Editing a nanobody against a Hahella acetyltransferase

A tryptophan, with its broad, flat ring, sits in a loop of the binding site on [ribosomal protein bS18]-alanine N-acetyltransferase from Hahella. This enzyme is the target, and the binder is a nanobody. All structures and changes in binding described here come from computer prediction, with no laboratory measurement.

The target sequence is: MVAMTDTQQLQFRYMDDVDVSEVIANERSAYSHPWSEAVLRECLGGISECWVATMDKTIVGHGIISHVLDEGHLLNLCIGKSWQGQGLSHQFLIFLMSRLRELGVEKLFLEVRVSNEIAVALYKKHGFTQIGLRKAYYPAGSDREDAIVMAREIDSEIAQA

The starting nanobody is: QVQLQESGGGLVQAGGSLRLSCAASERSFIGYARGWFRQGPGKEREFAAAISSSGGYTYYADSVKGRFTISRDNDKNTVYLQMNSLKPDDTAVYYCAAKDGLHDVLLRHPEFYQYWGQGTQVTVSS

This is the structural model for those sequences.
């Protein structure tokens, strides 16, 4: 359900420096191999768009996107563990795809750990299809884990949140 | 098997120059972003320079910007690090690395690189 009227409104805004502590806490809560603060700060200071999702000014998630010409990349999409299971990632993904369309993106790419079945299911529901596999792409402790490469077209008919 | 091999390290006086090379054994590396990282005595491995898969964008650590230049020669499947105005603080083992993937972001962070050379020592004497 992507309707916003029966819960506190999910809102989206750019991330800034004061958000980093909250974002990193959510990142660490959600992943066994979370991004470091240094990685996040590079995104914040670079060409990527860094977004937070909020409920009553509390940061419940973050999303990192980039683009070059008509190609976009979803680098990170995270809902903090305390807020998972409420459909918030669906709403945030719709928002990020709409933002990428505004930036002129026509095709969106992402990588996702093969073990992250929940994220894979989310992306399939939103029209992504697997287009490849990157062996040993992600760190996994002393080992590495493969990534599924997924893509979709972005068009004028992106579903409303 | 060794997929990336550094060369060109050595001893040099402060103010001098060195050029490091990183040859890749597989032609598929032409499509990868490439980076140089370094580890000084008693220090953590740190980013020095990176070049995008297309070669159109270069990135430098603040400590080397203006002195180091990264470039690539896809015909030789080789990436170079030209190091000028060397300082004793540049003394380190220099590692080249390559990143597979669909995008050229986050090139400053070693955890996003899948392939690494064995390193070459650079020593800058005062």
């Amino acid at each position: 359900m992507v309707a916003m009227t029966d819960t506190q409104q999910l809102q989206f805004r750019y991330m800034d420096d004061v958000d980093v502590s909250e974002v990193i806490a959510n990142e660490r809560s959600a992943y066994s191999h979370p991004w470091s603060e240094a990685v996040l700060r590079e995104c914040l200071g670079g060409i990527s768009e860094c977004w937070v999702a909020t409920m009553d000014k509390t940061i419940v998630g973050h999303g990192i996107i980039s683009h070059v010409l008509d190609e976009g990349h979803l680098l990170n999409l995270c809902i903090g563990k305390s807020w998972q299971g409420q459909g918030l990632s669906h709403q945030f993904l719709i928002f990020l795809m709409s933002r990428l369309r505004e930036l002129g993106v026509e095709k969106l790419f992402l990588e996702v750990r093969v073990s992250n079945e929940i994220a894979v299911a989310l992306y399939k529901k939103h029209g992504f299809t697997q287009i490849g596999l990157r062996k040993a792409y992600y760190p996994a402790g002393s080992d590495r884990e493969d990534a599924i490469v997924m893509a979709r077209e972005i068009d004028s008919e992106i579903a409303q949140a | 098997q060794v997929q990336l091999q550094e060369s060109g390290g050595g001893l040099v006086q402060a103010g001098g120059s060195l050029r490091l090379s990183c040859a890749a054994s597989e032609r598929s590396f032409i499509g990868y972003a490439r980076g140089w990282f370094r580890q000084g005595p008693g220090k953590e491995r740190e980013f020095a320079a990176a070049i995008s898969s297309s070669g159109g964008y270069t990135y430098y650590a603040d400590s080397v910007k203006g002195r180091f230049t990264i470039s690539r020669d896809n015909d030789k499947n080789t990436v170079y690090l030209q190091m000028n105005s060397l300082k004793p603080d540049d003394t380190a083992v220099y590692y080249c690395a390559a990143k597979d993937g669909l995008h050229d972001v986050l090139l400053r962070h070693p955890e996003f690189y899948q392939y690494w050379g064995q390193g070459t020592q650079v020593t800058v004497s005062s």

Numbering runs sequentially along each chain and follows no antibody scheme. The nanobody begins by binding through CDR3, its third binding loop. Its L106, R108, H109 and F112 cover a patch formed by the target's tryptophan, W35, and the helical residues A38, V39, E42 and C43. Its L102, H103 and V105 lie against the target's strands, while its D100 pairs with target R134 and its Q114 meets target Y137. Each candidate is compared with the reference, the best design so far.

What happens with two CDR3 edits, D to E at position 100 and G to A at position 101? Predicted binding is about the same, and the reference stays. The longer glutamate keeps the aspartate's salt bridge to target R134. The glycine only grazed the target's E111, R134 and Y137, and the alanine makes no lasting contact, so the pair adds little.

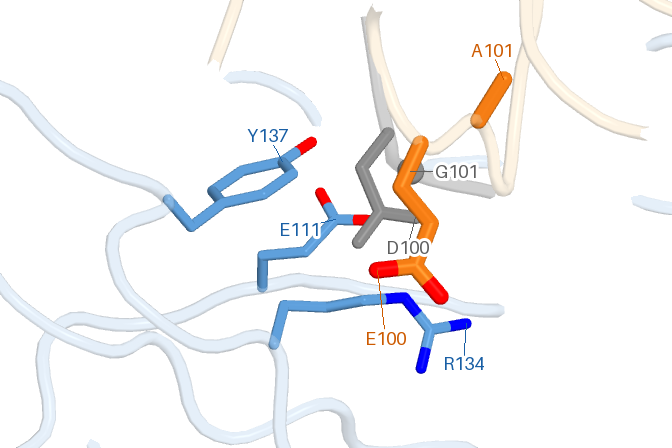
D to E at position 100 and G to A at position 101, with old side chains in gray, new ones in orange and the target's E111, R134 and Y137 in blue. Each close-up shows one of several predicted models, with close polar atoms joined by dashes; the description keeps to bonds found in a majority of the models.

How about Y to R at position 113, also in CDR3? This candidate is predicted to bind far more weakly and is dropped. The tyrosine only brushes target R144, yet with arginine the nanobody has no reliable placement. The ring may support the loop's shape, and a positive charge near R144 may also be unwelcome.

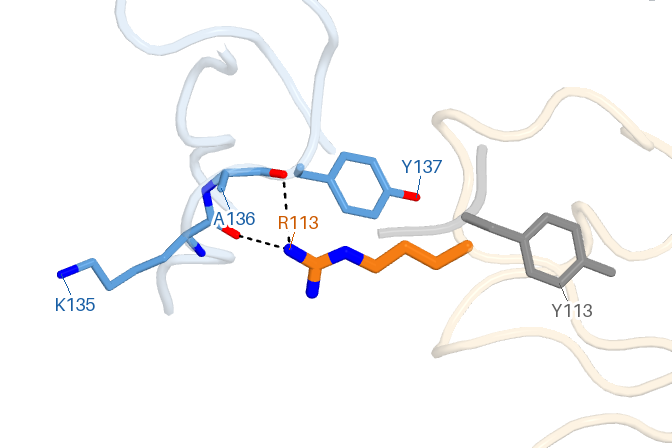
Y to R at position 113, with the target's K135, A136 and Y137.

What does K to R at CDR3 position 99 do? It is expected to enhance affinity, and it enters the reference. The lysine hardly reached target Y137, whereas the arginine rests against it and forms a hydrogen bond. The binder's Q114 also gains a hydrogen bond to the backbone of target K135. Arginine keeps the charge but ends in a flat group, which probably suits an aromatic partner better.

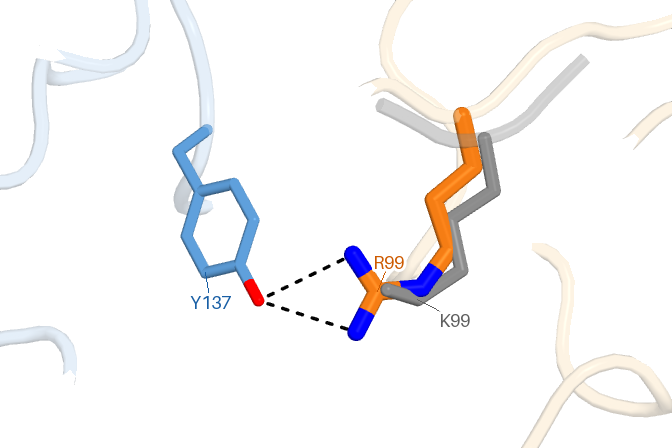
K to R at position 99, with the target's Y137.

Further along CDR3, what follows from L to N at position 106? Predicted binding is much weaker, so leucine stays. It lay against the target's W35, V39, E42 and C43, and with asparagine no dependable complex emerges. A polar amide may be hard to accommodate on this largely nonpolar patch.

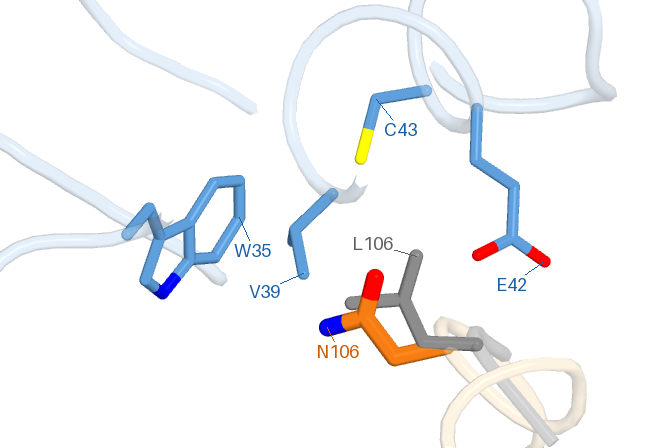
L to N at position 106, with the target's W35, V39, E42 and C43.

Suppose G to A at position 101 is paired with F to Y at CDR3 position 112? The pair is predicted to improve binding, and both edits are carried forward. The alanine now sits against target Y137, which the glycine only skimmed. The tyrosine keeps the phenylalanine's contact with target V39 and reaches P139 too. Meanwhile the binder's L106 loses its close fit to target W35, V39 and E42. Both new side chains add contact, and neither is tested alone, so the credit cannot be divided.

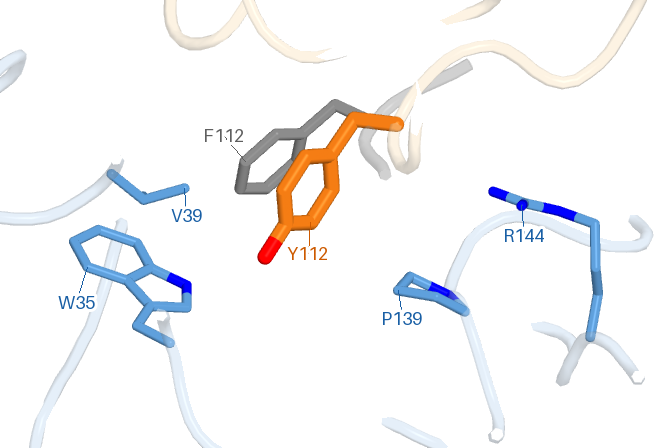
F to Y at position 112, with the target's W35, V39, P139 and R144.

What of L to M at position 106 with E to L at the binder's position 111, both in CDR3? Together they are expected to reduce affinity sharply, and neither is kept. The leucine at 106 was by now only loosely touching the target, while the glutamate lay against target P139 and made a backbone hydrogen bond to R144. The candidate has no reliable placement, and either edit could be responsible.

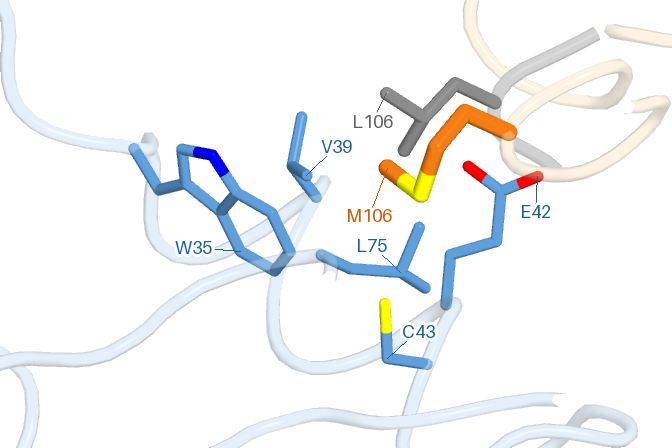
L to M at position 106, with the target's W35, V39, E42, C43 and L75.

How does L to W at CDR3 position 102 fare? Predicted binding is essentially unchanged, and leucine remains. The leucine touched the target's H73 and F109. The tryptophan keeps F109 but exchanges H73 for I131 and R134, and the binder's Q114 bonds to the backbone of target K135. There seems to be room for a large ring, though it brings no net benefit.

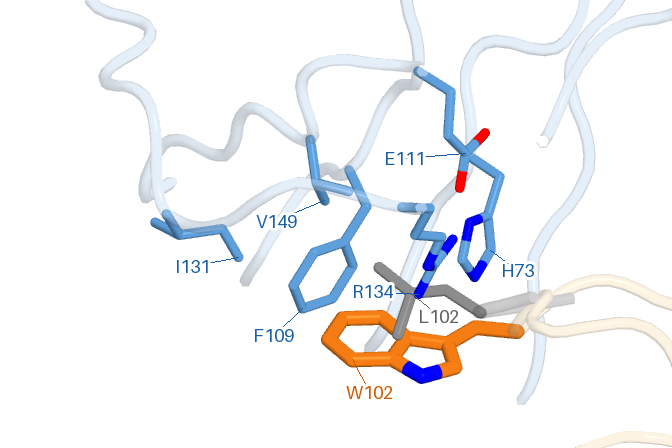
L to W at position 102, with the target's H73, F109, E111, I131, R134 and V149.

And L to F at position 106 with R to Y at CDR3 position 108? This candidate is predicted to bind more weakly and is set aside. The phenylalanine fits against target W35 and V39 more closely than the leucine did, and its backbone bonds to E42. The tyrosine lies against E42, as the arginine did, but lacks the opposite charge. The binder's L102 also leaves target H73. Whichever edit is responsible, closer packing at 106 does not make up the loss.

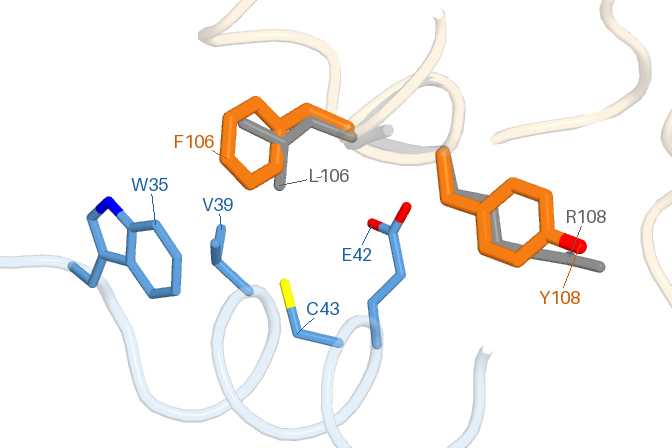
L to F at position 106 and R to Y at position 108, with the target's W35, V39, E42 and C43.

What comes of D to S at position 100? It is predicted to impair binding, so aspartate is retained. The salt bridge and side-chain packing with target R134 give way to a backbone hydrogen bond, and a new bond from the binder's Q114 to the backbone of target Y137 does not compensate. Since the earlier glutamate candidate held level, negative charge appears to matter more here than exact length.

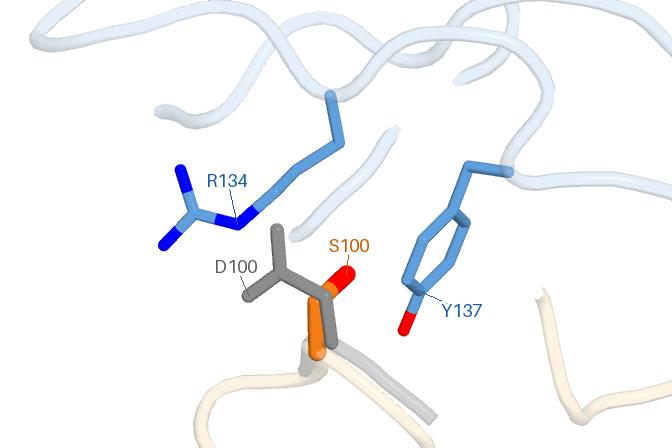
D to S at position 100, with the target's R134 and Y137.

Over in CDR2, what does Y to R at position 57 do? Predicted binding is stronger, and the arginine joins the reference. Neither side chain has a steady contact with the target at this stage. The gains appear at the binder's Q114, which bonds to the backbone of target K135 and settles against A136. The contacts do not explain how the edit produces this.

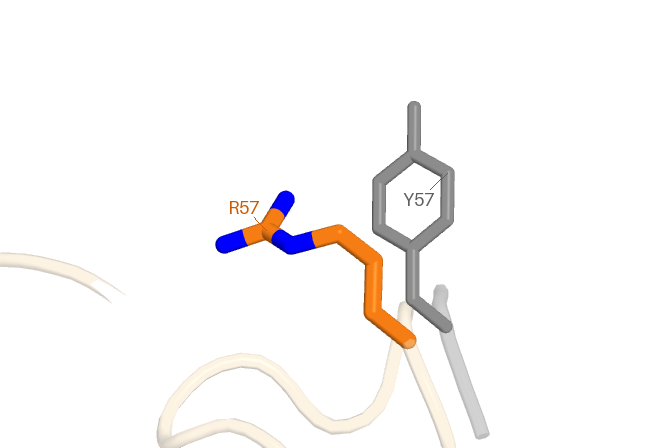
Y to R at position 57, with no target residue close enough to draw.

In CDR1, what about A to P at position 33? This is expected to reduce affinity, and alanine stays. Neither residue holds a contact with the target. The binder's Y112 gains contact with target V39, but its Q114 loses K135 and A136. Proline restricts the backbone and may disturb the structure that supports CDR3.

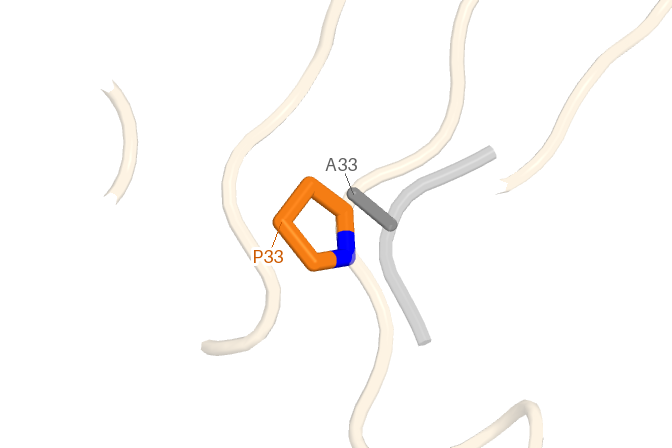
A to P at position 33, with no target residue near enough to show.

How does the nanobody respond to S to D at CDR2 position 54? It is predicted to bind about as tightly as before, and the edit is not adopted. Both serine and aspartate stay clear of the target, so the added charge apparently finds no partner.

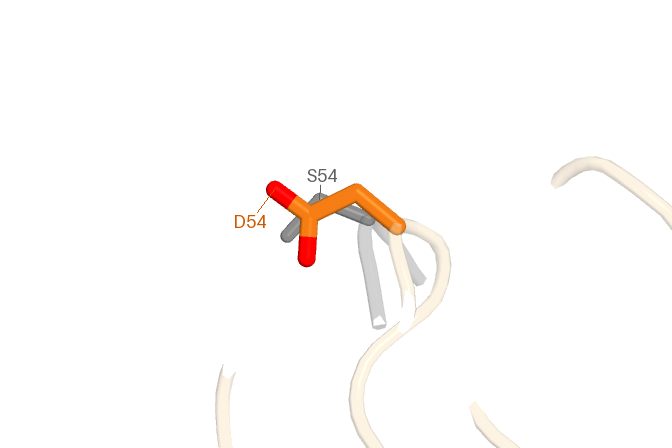
S to D at position 54, with no target residue in drawing range.

What happens with L to G at position 106? The edit is predicted to improve binding and becomes part of the reference. The leucine rested on target V39, while the glycine has no steady contact, and its neighbors rearrange. The binder's D100 gains a backbone hydrogen bond to target R134, its H103 bonds to Y137, and its V105 meets W35. In exchange, the binder's R108 loses a salt bridge to target E42, its H109 leaves A38, and its Y112 leaves P139. Glycine's flexibility and lack of bulk may let the loop settle differently, a freedom that asparagine, methionine and phenylalanine would not offer.

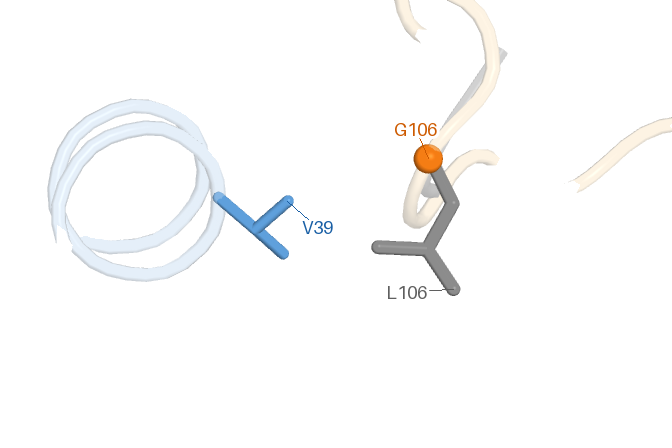
L to G at position 106, with the target's V39.

What about Y to L at position 113? Predicted binding is weaker, and tyrosine is kept. Both side chains only skim target R144, and the binder's H109 regains target A38, so contacts do not account for the loss. With arginine also disfavored here, the ring plausibly has a role in shaping the loop.

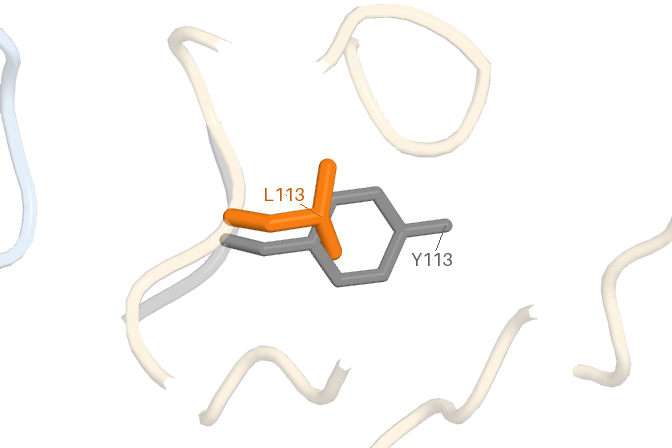
Y to L at position 113, with no target residue close enough to draw.

What does R to Y at position 108 do by itself? It is expected to reduce affinity greatly and is discarded. The tyrosine still lies against target E42, and the binder's G106 gains a backbone hydrogen bond to that residue, but its H109 loses its packing there. A positive charge beside this glutamate probably helps even without a steady salt bridge, which would also fit the earlier candidate carrying this tyrosine.

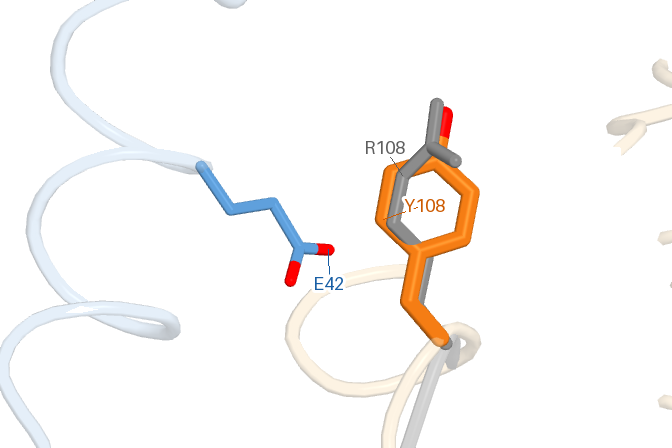
R to Y at position 108, with the target's E42.

The best design carries Y to R at position 57, K to R at 99, G to A at 101, L to G at 106 and F to Y at 112. It is predicted to bind far more tightly than the starting nanobody, with a confidently modelled interface.

Its sequence is: QVQLQESGGGLVQAGGSLRLSCAASERSFIGYARGWFRQGPGKEREFAAAISSSGGRTYYADSVKGRFTISRDNDKNTVYLQMNSLKPDDTAVYYCAARDALHDVGLRHPEYYQYWGQGTQVTVSS

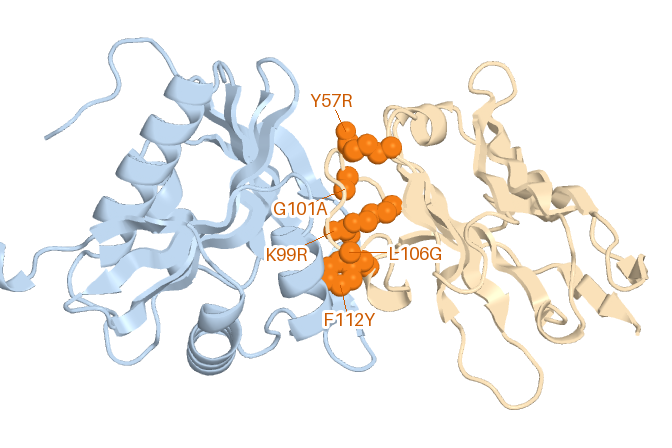
The whole final complex, with the target in pale blue, the binder in pale orange and the side chains that differ from the start as orange spheres.

For this target, the predictions favor an interface carried by CDR3. Around target Y137, they favor arginine at binder position 99, accompanied by A101, H103 and Q114. They favor an acidic side chain at 100 for target R134 and an arginine at 108 for target E42, with H109 alongside. The binder's V105 covers the target's nonpolar W35, C43 and L75, and its Y112, introduced together with A101, covers V39. Glycine is preferred at 106, tyrosine at 113 despite little contact, and arginine at 57, which ends up against target I47. Extra bulk at 102 and a negative charge at 54 bring no predicted gain. The predictions argue against removing the charge at 100 or 108, replacing the ring at 113 with arginine or leucine, and placing asparagine at 106 or proline at 33.